# Tuning a minibinder against a Polyangium cupin

The target was a cupin domain-containing protein from Polyangium, possibly just one domain of it. The site combined an exposed loop with neighboring strands, and the binder was a helical minibinder of 72 residues.

Target sequence: MLAGIVPMKRPSYIVNQSESPRRTAKIISTGEPLAAVADLSGPAGLCQLRIQHEILPPGHRSSSPHAHTHREEFVYVLEGEPDAWIDGELYPLRRGDTIALCAGTGIAHSIINNSKREVHILAIASSPEQDGCYFPLSGIRDNVPDEIAIAWAGRLRGAHDGRARAVDPAEADVDSSPIEHE

Starting binder: RTPEELYFLILDALDELEKSDDPVYIEMVKNEFRVMARELVRKSRNDPEYMEKARKARERFKRIMEEKRKKQ

Here is the predicted structure of the unmutated complex.
Amino acid sequence: MLAGIVPMKRPSYIVNQSESPRRTAKIISTGEPLAAVADLSGPAGLCQLRIQHEILPPGHRSSSPHAHTHREEFVYVLEGEPDAWIDGELYPLRRGDTIALCAGTGIAHSIINNSKREVHILAIASSPEQDGCYFPLSGIRDNVPDEIAIAWAGRLRGAHDGRARAVDPAEADVDSSPIEHE
Amino acid sequence: RTPEELYFLILDALDELEKSDDPVYIEMVKNEFRVMARELVRKSRNDPEYMEKARKARERFKRIMEEKRKKQ
């Protein structure tokens, strides 16, 4: 190309996720790494939508399972075959699957990559002025009344511990049964 | 956990809070920080060095939360 041509910059609200800073979240007390997250919403100026591209390496999960009082959530599987943890049970997902999580239902959820390949999801959430969050497996609650947390604890239908299964590359065909790590 | 181990985890939590703009992640880490800071004080009530570390950690926490509030 000719010297002195300045490449045209796109408006700041047009980005490729690969241009966004990405950080791996973690559970501090245990050191467990979670998703590698790129925020697609805040830097673009969105204040009512929270939109994140999350990459889950094999054996990672998106979060501890949780439920919100006011925040609606929506997940789109962009790539890979993760599991949805819903109220203690695992549901296999594939590319193109979506999960709509209405606020206030107490449906606890998380995305777990029990496969051998990277999983990519688009995580979308509302930004309510007030919100409460309940973590059924630890019993931790933030801004959730006791009676609501008790009712939501009663939603658990399965005994799955919410943790990803350890995956050894040499044992790629290993049974999908969960493996306790603590 | 020893006071030294708790203090390292507390510093790690503060670093994560400072770096992150993810409100869900921030809330999770804030909760962990508060629990660990409380435990550090409980375990170190007769140890002036770690009581001072706990005090400084809570002051840093307050500064980080104030700076995040300004961004909103």
């Amino acid at each position: 190309m000719l010297a002195g041509i300045v490449p045209m910059k796109r408006p700041s609200y047009i980005v490729n996720q690969s241009e966004s800073p990405r950080r791996t979240a973690k559970i501090i007390s245990t050191g467990e790494p979670l998703a590698a997250v790129a925020d697609l919403s805040g830097p673009a100026g969105l204040c009512q939508l929270r939109i994140q591209h999350e990459i889950l390496p094999p054996g990672h999960r998106s979060s501890s399972p949780h439920a919100h009082t006011h925040r609606e959530e929506f997940v789109y599987v962009l790539e890979g075959e993760p599991d949805a943890w819903i109220d203690g049970e695992l549901y296999p997902l594939r590319r193109g699957d979506t999960i709509a999580l209405c606020a206030g239902t107490g449906i606890a959820h998380s995305i777990i990559n029990n496969s051998k390949r990277e999983v990519h999801i688009l995580a979308i959430a509302s930004s309510p002025e007030q919100d409460g969050c309940y973590f059924p497996l630890s019993g931790i609650r933030d801004n959730v009344p006791d009676e609501i947390a008790i009712a939501w604890a009663g939603r658990l239908r399965g005994a799955h511990d919410g943790r990803a299964r350890a995956v050894d590359p040499a044992e790629a065909d290993v049974d999908s049964s969960p493996i306790e790590h603590e | 956990r020893t006071p030294e181990e708790l203090y390292f985890l507390i510093l790690d939590a503060l670093d994560e809070l400072e770096k992150s703009d993810d409100p869900v992640y921030i809330e999770m880490v804030k909760n962990e920080f508060r629990v660990m800071a409380r435990e550090l004080v409980r375990k170190s009530r007769n140890d002036p060095e770690y009581m001072e570390k706990a005090r400084k950690a809570r002051e840093r926490f307050k500064r980080i939360m104030e700076e995040k509030r300004k961004k909103q």

Every structure here was computed, and every binding outcome was inferred from those models without any measurement. Each step mutated the best binder so far, called the reference.

## Step 1: binder positions 12 and 32

Serine in place of Asp12 and alanine in place of Glu32 made predicted affinity far lower. Asp12, in the first helix, had formed a salt bridge with target Lys26. Glu32, in the second, had hydrogen-bonded to the target's Ile28 and Ser29 backbone and to the Ser29 side chain. The variant could not be placed reliably, plausibly because both polar anchors were gone.

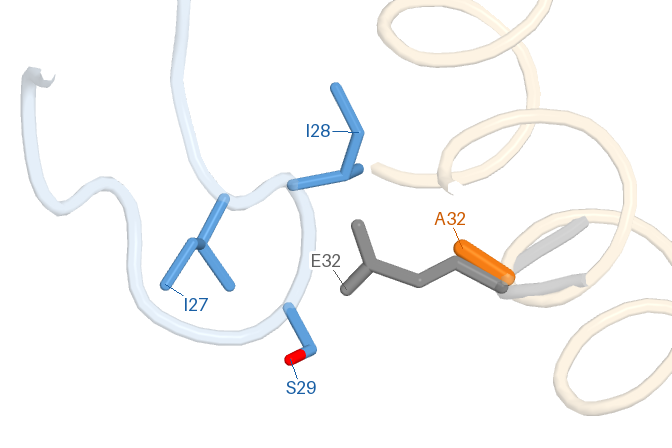
Alanine in place of Glu32, overlaid on the reference pose by target Ile27, Ile28 and Ser29, with the old side chain gray, the new one orange and target residues blue. Only one of the repeated predictions is pictured each time, with dashes for its possible hydrogen bonds; the text goes by what most predictions agree on, which may be fewer bonds.

## Step 2: binder positions 24, 25, 27 and 32

With tryptophan in place of Val24, glutamate in place of Tyr25, lysine in place of Glu27 and leucine in place of Glu32, the design ranked far lower. No dependable pose emerged. Tyr25 had rested against target Ala25 and Lys26 and hydrogen-bonded to the latter's backbone. Losing that ring along with the Glu32 carboxylate may have been too much.

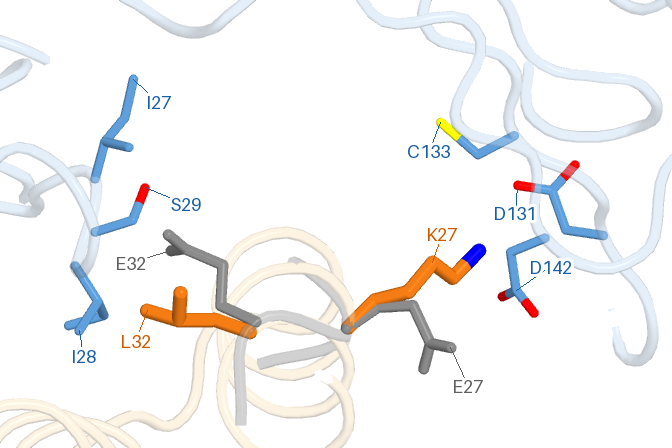
Leucine in place of Glu32 and lysine in place of Glu27, overlaid on the reference pose near target Ile28, Ser29 and Asp142.

## Step 3: binder position 27

Alanine in place of Glu27 was predicted to stabilize the complex. This second-helix glutamate had sat close to target Asp142, pairing two negative charges. Alanine instead nestled against target Phe135 and Asp142, so the gain probably came from relieving repulsion with a side chain that fitted. This became the reference.

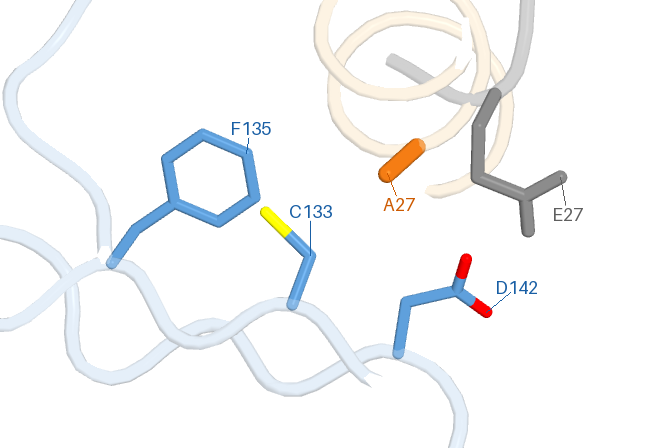
Alanine in place of Glu27, beside target Cys133, Phe135 and Asp142.

## Step 4: binder positions 16, 21, 22 and 23

A variant with aspartate in place of Glu16, glutamate in place of Asp21, asparagine in place of Asp22 and valine in place of Pro23 was expected to be a much weaker binder. The shorter Asp16 lost the salt bridge to target Arg23. Around the loop between the helices, Glu21 lost a backbone hydrogen bond to target Arg50, and Val23 no longer leaned on that arginine. Binder Asp12 also lost its salt bridge. Together these losses apparently outweighed a new contact between binder Tyr25 and target Leu34.

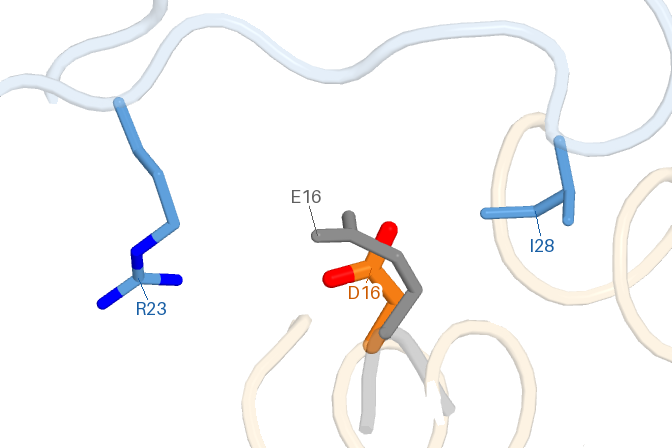
Aspartate in place of Glu16, with target Arg23 and Ile28.

## Step 5: binder position 32

Glutamine in place of Glu32 gave a design predicted to bind more weakly. The amide kept the hydrogen bonds to the target backbone but lost the one to the Ser29 side chain, and binder Asp21 ended up near the like-charged target Asp39. Glutamine is nearly glutamate's shape, which suggested that the carboxylate, a stronger hydrogen-bond acceptor, mattered.

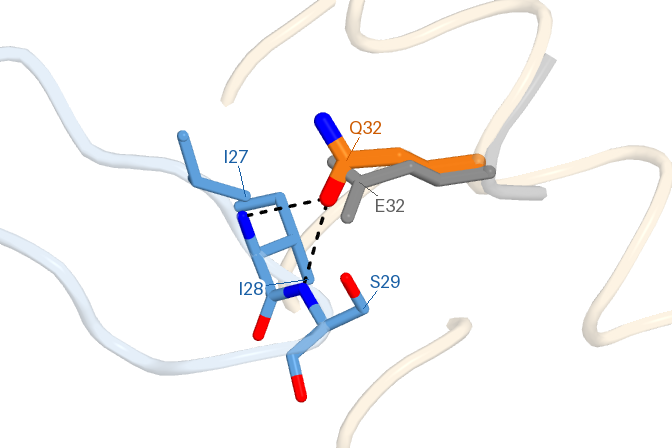
Glutamine in place of Glu32, against target Ile27, Ile28 and Ser29.

## Step 6: binder position 32

With isoleucine in place of Glu32, predicted affinity was far lower, and the binder's placement became uncertain. Although target Ile27 and Ile28 made this spot look hydrophobic, a hydrocarbon could not replace glutamate's hydrogen bonds.

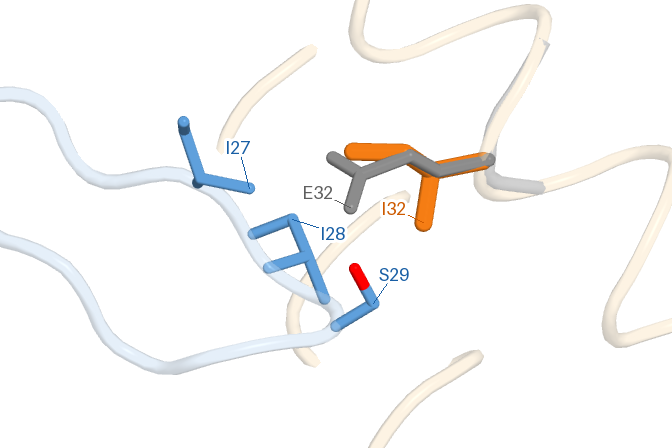
Isoleucine in place of Glu32, overlaid on the reference pose by target Ile27, Ile28 and Ser29.

## Step 7: binder position 32

Methionine in place of Glu32 ranked far lower, with no trustworthy pose. Methionine is long and unbranched, so isoleucine's shape was unlikely to be the whole problem. The loop seemed to need good hydrogen-bond acceptors.

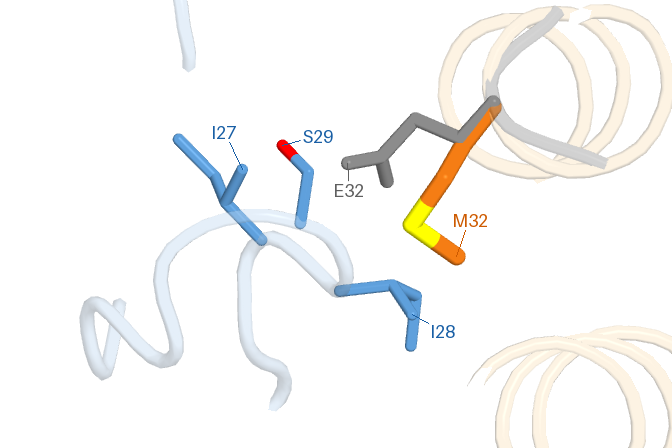
Methionine in place of Glu32, overlaid on the reference pose by target Ile27, Ile28 and Ser29.

## Step 8: binder positions 16 and 36

Asparagine in place of Glu16 and phenylalanine in place of Met36 made predicted affinity higher. Asn16 gave up the salt bridge to target Arg23 but stayed against target Ile28. Met36, in the second helix, had only grazed Ile28, whereas the phenylalanine ring lay against both it and target Ser29. Binder Tyr25 also reached target Leu34. Fuller coverage of the loop was a plausible cause, though neither mutation was tested alone. Both were carried forward.

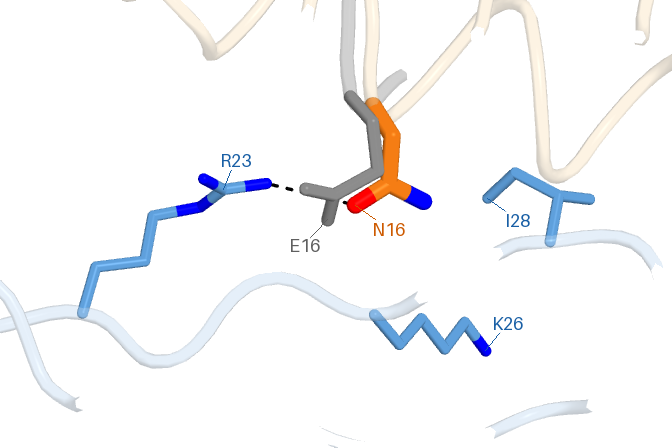
Asparagine in place of Glu16, near target Arg23, Lys26 and Ile28.

## Step 9: binder positions 21, 24, 27 and 72

Glutamate in place of Asp21, tyrosine in place of Val24, tryptophan in place of Ala27 and asparagine in place of Gln72 were together predicted to destabilize the complex severely. No reliable pose was found. Val24 had fitted against target His66, Cys133 and Phe135, with Ala27 close by, so large rings may have overfilled that space.

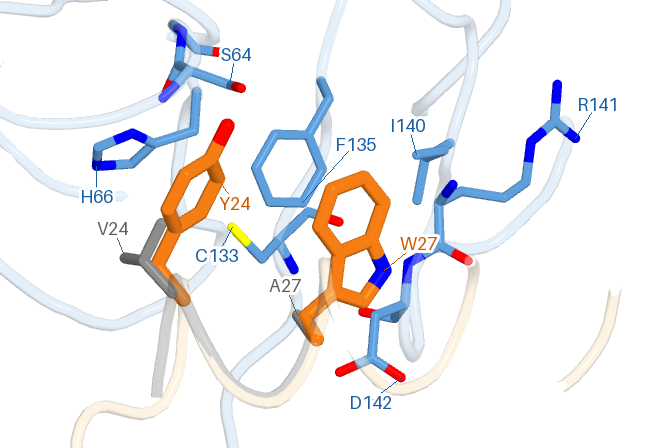
Tyrosine in place of Val24 and tryptophan in place of Ala27, overlaid on the reference pose near target His66, Cys133, Phe135 and Asp142.

## Step 10: binder position 41

Glutamate in place of Val41 left predicted affinity about the same. Neither side chain made a lasting target contact from this part of the second helix, and the reference was kept.

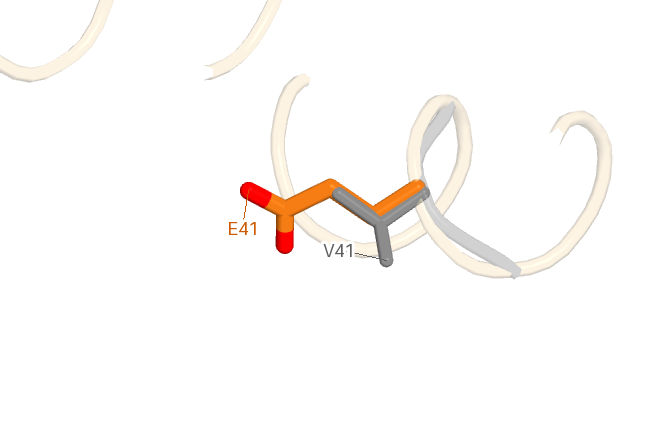
Glutamate in place of Val41, with no target residue close enough to draw.

## Step 11: binder positions 12 and 32

Serine in place of Asp12 and alanine in place of Glu32, now on the updated reference, ranked far lower. The pose was again unresolved. The added phenylalanine apparently could not compensate for losing the polar links to target Lys26, Ile28 and Ser29.

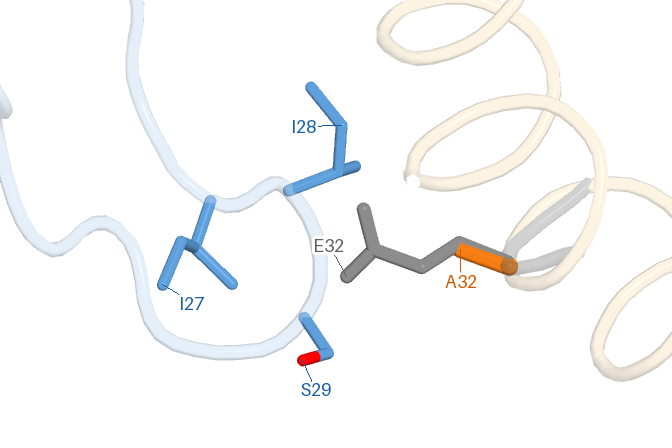
Alanine in place of Glu32, overlaid on the reference pose by target Ile27, Ile28 and Ser29.

## Step 12: binder positions 12, 16, 21 and 36

The design with glutamate in place of Asp12, valine in place of Asn16, glycine in place of Asp21 and tryptophan in place of Phe36 was predicted to bind far more weakly. It had no credible pose. Asp12, Asn16 and Phe36 had all touched target Ile28, so reshaping them together may have spoiled the fit around it.

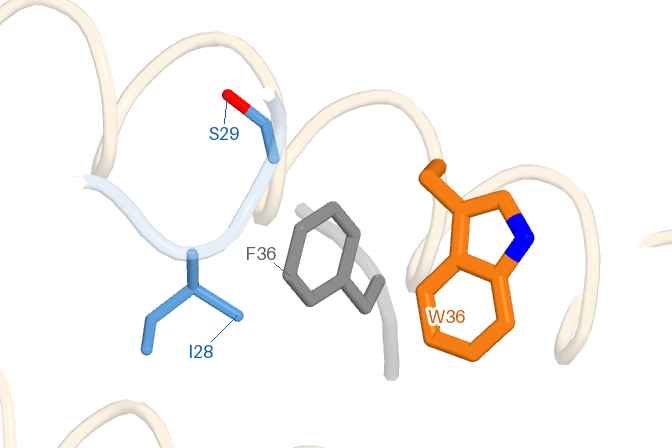
Tryptophan in place of Phe36, overlaid on the reference pose by target Ile28 and Ser29.

## Step 13: binder positions 9, 22, 27 and 28

Glutamate in place of Leu9, asparagine in place of Asp22, methionine in place of Ala27 and isoleucine in place of Met28 yielded a far lower predicted affinity. Leu9 had touched target Ile28, while Ala27 and Met28 had met target Phe135. With the pose uncertain, a charge against Ile28 and crowding near Phe135 remained only suspects.

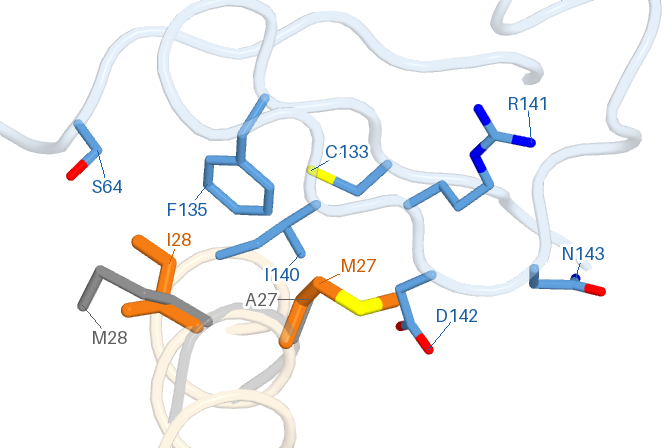
Methionine in place of Ala27 and isoleucine in place of Met28, overlaid on the reference pose near target Ser64, Phe135 and Asp142.

## Step 14: binder positions 1, 16, 23 and 27

Histidine in place of Arg1, tyrosine in place of Asn16, valine in place of Pro23 and leucine in place of Ala27 produced a design expected to be a far weaker binder. Its position on the target was unclear. Arg1 had hydrogen-bonded to the target's Ser29 backbone, and Pro23 had rested on target Arg50 and Arg71. Losing either contact, or adding bulk at 16 or 27, could have contributed.

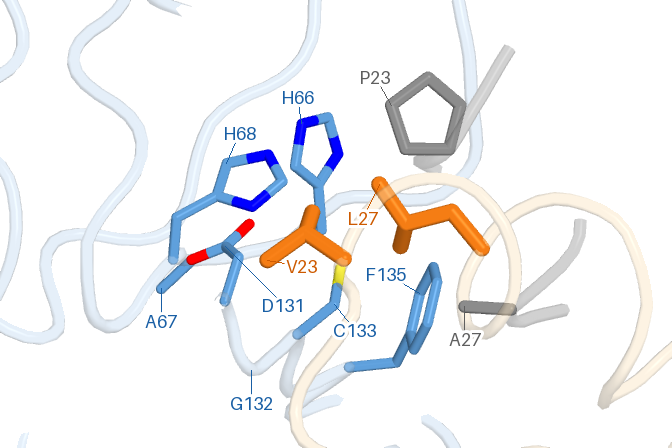
Leucine in place of Ala27 and valine in place of Pro23, overlaid on the reference pose near target His66, His68, Cys133 and Phe135.

## Step 15: binder position 21

Isoleucine in place of Asp21 ranked far lower and left no convincing pose. Asp21 had bonded to target Arg50 through its own backbone, which isoleucine also has, so the contacts did not explain the drop. Aspartate may have helped shape the binder's loop.

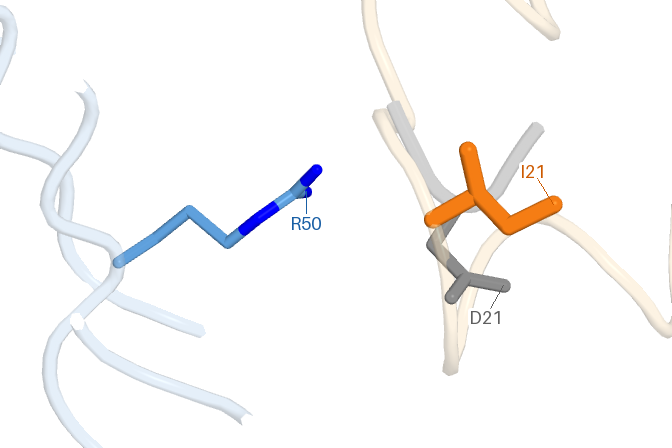
Isoleucine in place of Asp21, with target Arg50.

## Step 16: binder positions 13, 19, 23 and 31

Phenylalanine in place of Ala13, arginine in place of Lys19, glutamine in place of Pro23 and proline in place of Asn31 were predicted to destabilize the complex greatly. The model could not settle on a pose. Ala13 had sat against target Ile28, perhaps leaving no room for a ring. Asn31 had touched target Ile140 from mid-helix, where proline tends to cause a kink.

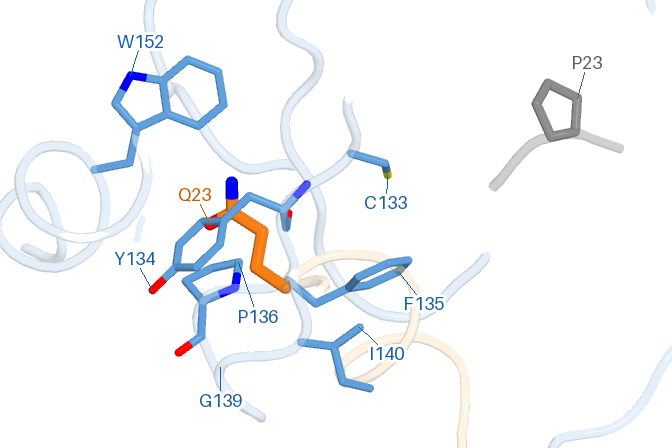
Glutamine in place of Pro23, overlaid on the reference pose near target Cys133, Phe135 and Ile140.

## Step 17: binder positions 24, 28, 31 and 35

With threonine in place of Val24, glutamine in place of Met28, glycine in place of Asn31 and glycine in place of Val35, the design was predicted to bind more tightly. Threonine, similar in size to valine, stayed against target His66 and Phe135 and added a hydrogen bond to target His68. Gln28 kept the Phe135 contact, gave up target Ile27 and hydrogen-bonded to target Ser64.

Gly31 only brushed target Ile140, and position 35 still made no steady contact. Binder Ala27 now also met target Cys133, and binder Lys30 met target Asp142. The new hydrogen bonds may have driven the gain, but no mutation was isolated. The whole set entered the reference.

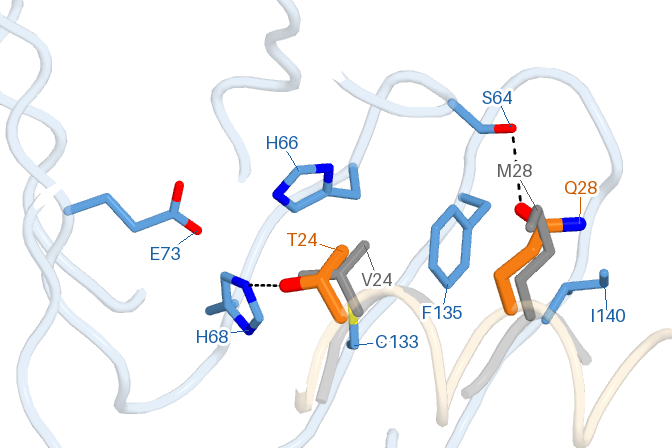
Threonine in place of Val24 and glutamine in place of Met28, among target Ser64, His66, His68 and Phe135.

## Step 18: binder positions 28 and 51

Glutamate in place of Gln28 and glutamine in place of Met51 ranked about level with the reference, which was retained. Glu28 preserved the hydrogen bond to target Ser64 and the contact with Phe135, suggesting that either amide or carboxylate could serve. Position 51, in the third helix, stayed off the interface.

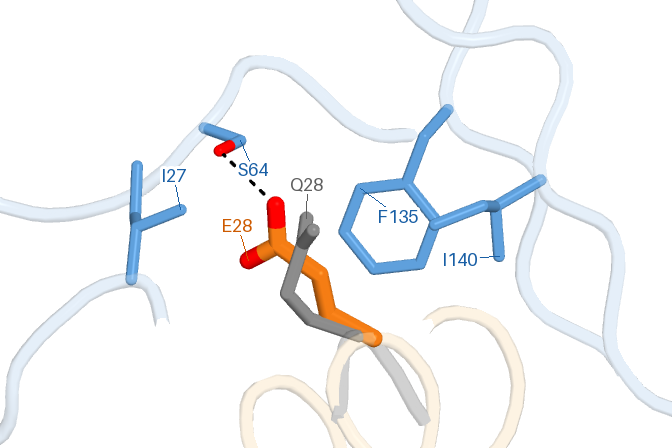
Glutamate in place of Gln28, beside target Ile27, Ser64, Phe135 and Ile140.

## What the predictions favored

The best design was that of step 17, which also carried the mutations of steps 3 and 8. It ranked far higher than the start, with a confidently modelled interface.

Final binder: RTPEELYFLILDALDNLEKSDDPTYIAQVKGEFRGFARELVRKSRNDPEYMEKARKARERFKRIMEEKRKKQ

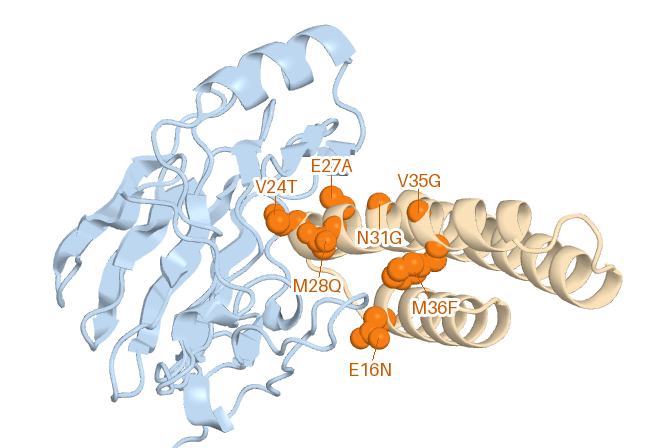
The final complex, with the target pale blue, the binder pale orange and side chains that differ from the start as orange spheres.

On the target's Lys26 to Ser29 loop, the predictions favored a hydrophobic wrap with polar anchors. Binder Leu9, Ala13, Asn16, Val29 and Phe36 surrounded target Ile28, while binder Asp12 and Tyr25 held target Lys26. The clearest requirement was glutamate at binder position 32, where even glutamine ranked lower.

On the strands and nearby loops, the models favored small or polar binder side chains: threonine at 24 for target His68, alanine at 27 beside Phe135, and glutamine or glutamate at 28 for Ser64. Binder Lys30 formed a salt bridge with target Asp142, and binder Asp21 and Pro23 held target Arg50.

The predictions argued against an acid at binder position 27, hydrophobic residues at 32 and isoleucine at 21. Bulky residues at 24 or 27 and replacements for Pro23 also looked risky, though these were only tried alongside other mutations.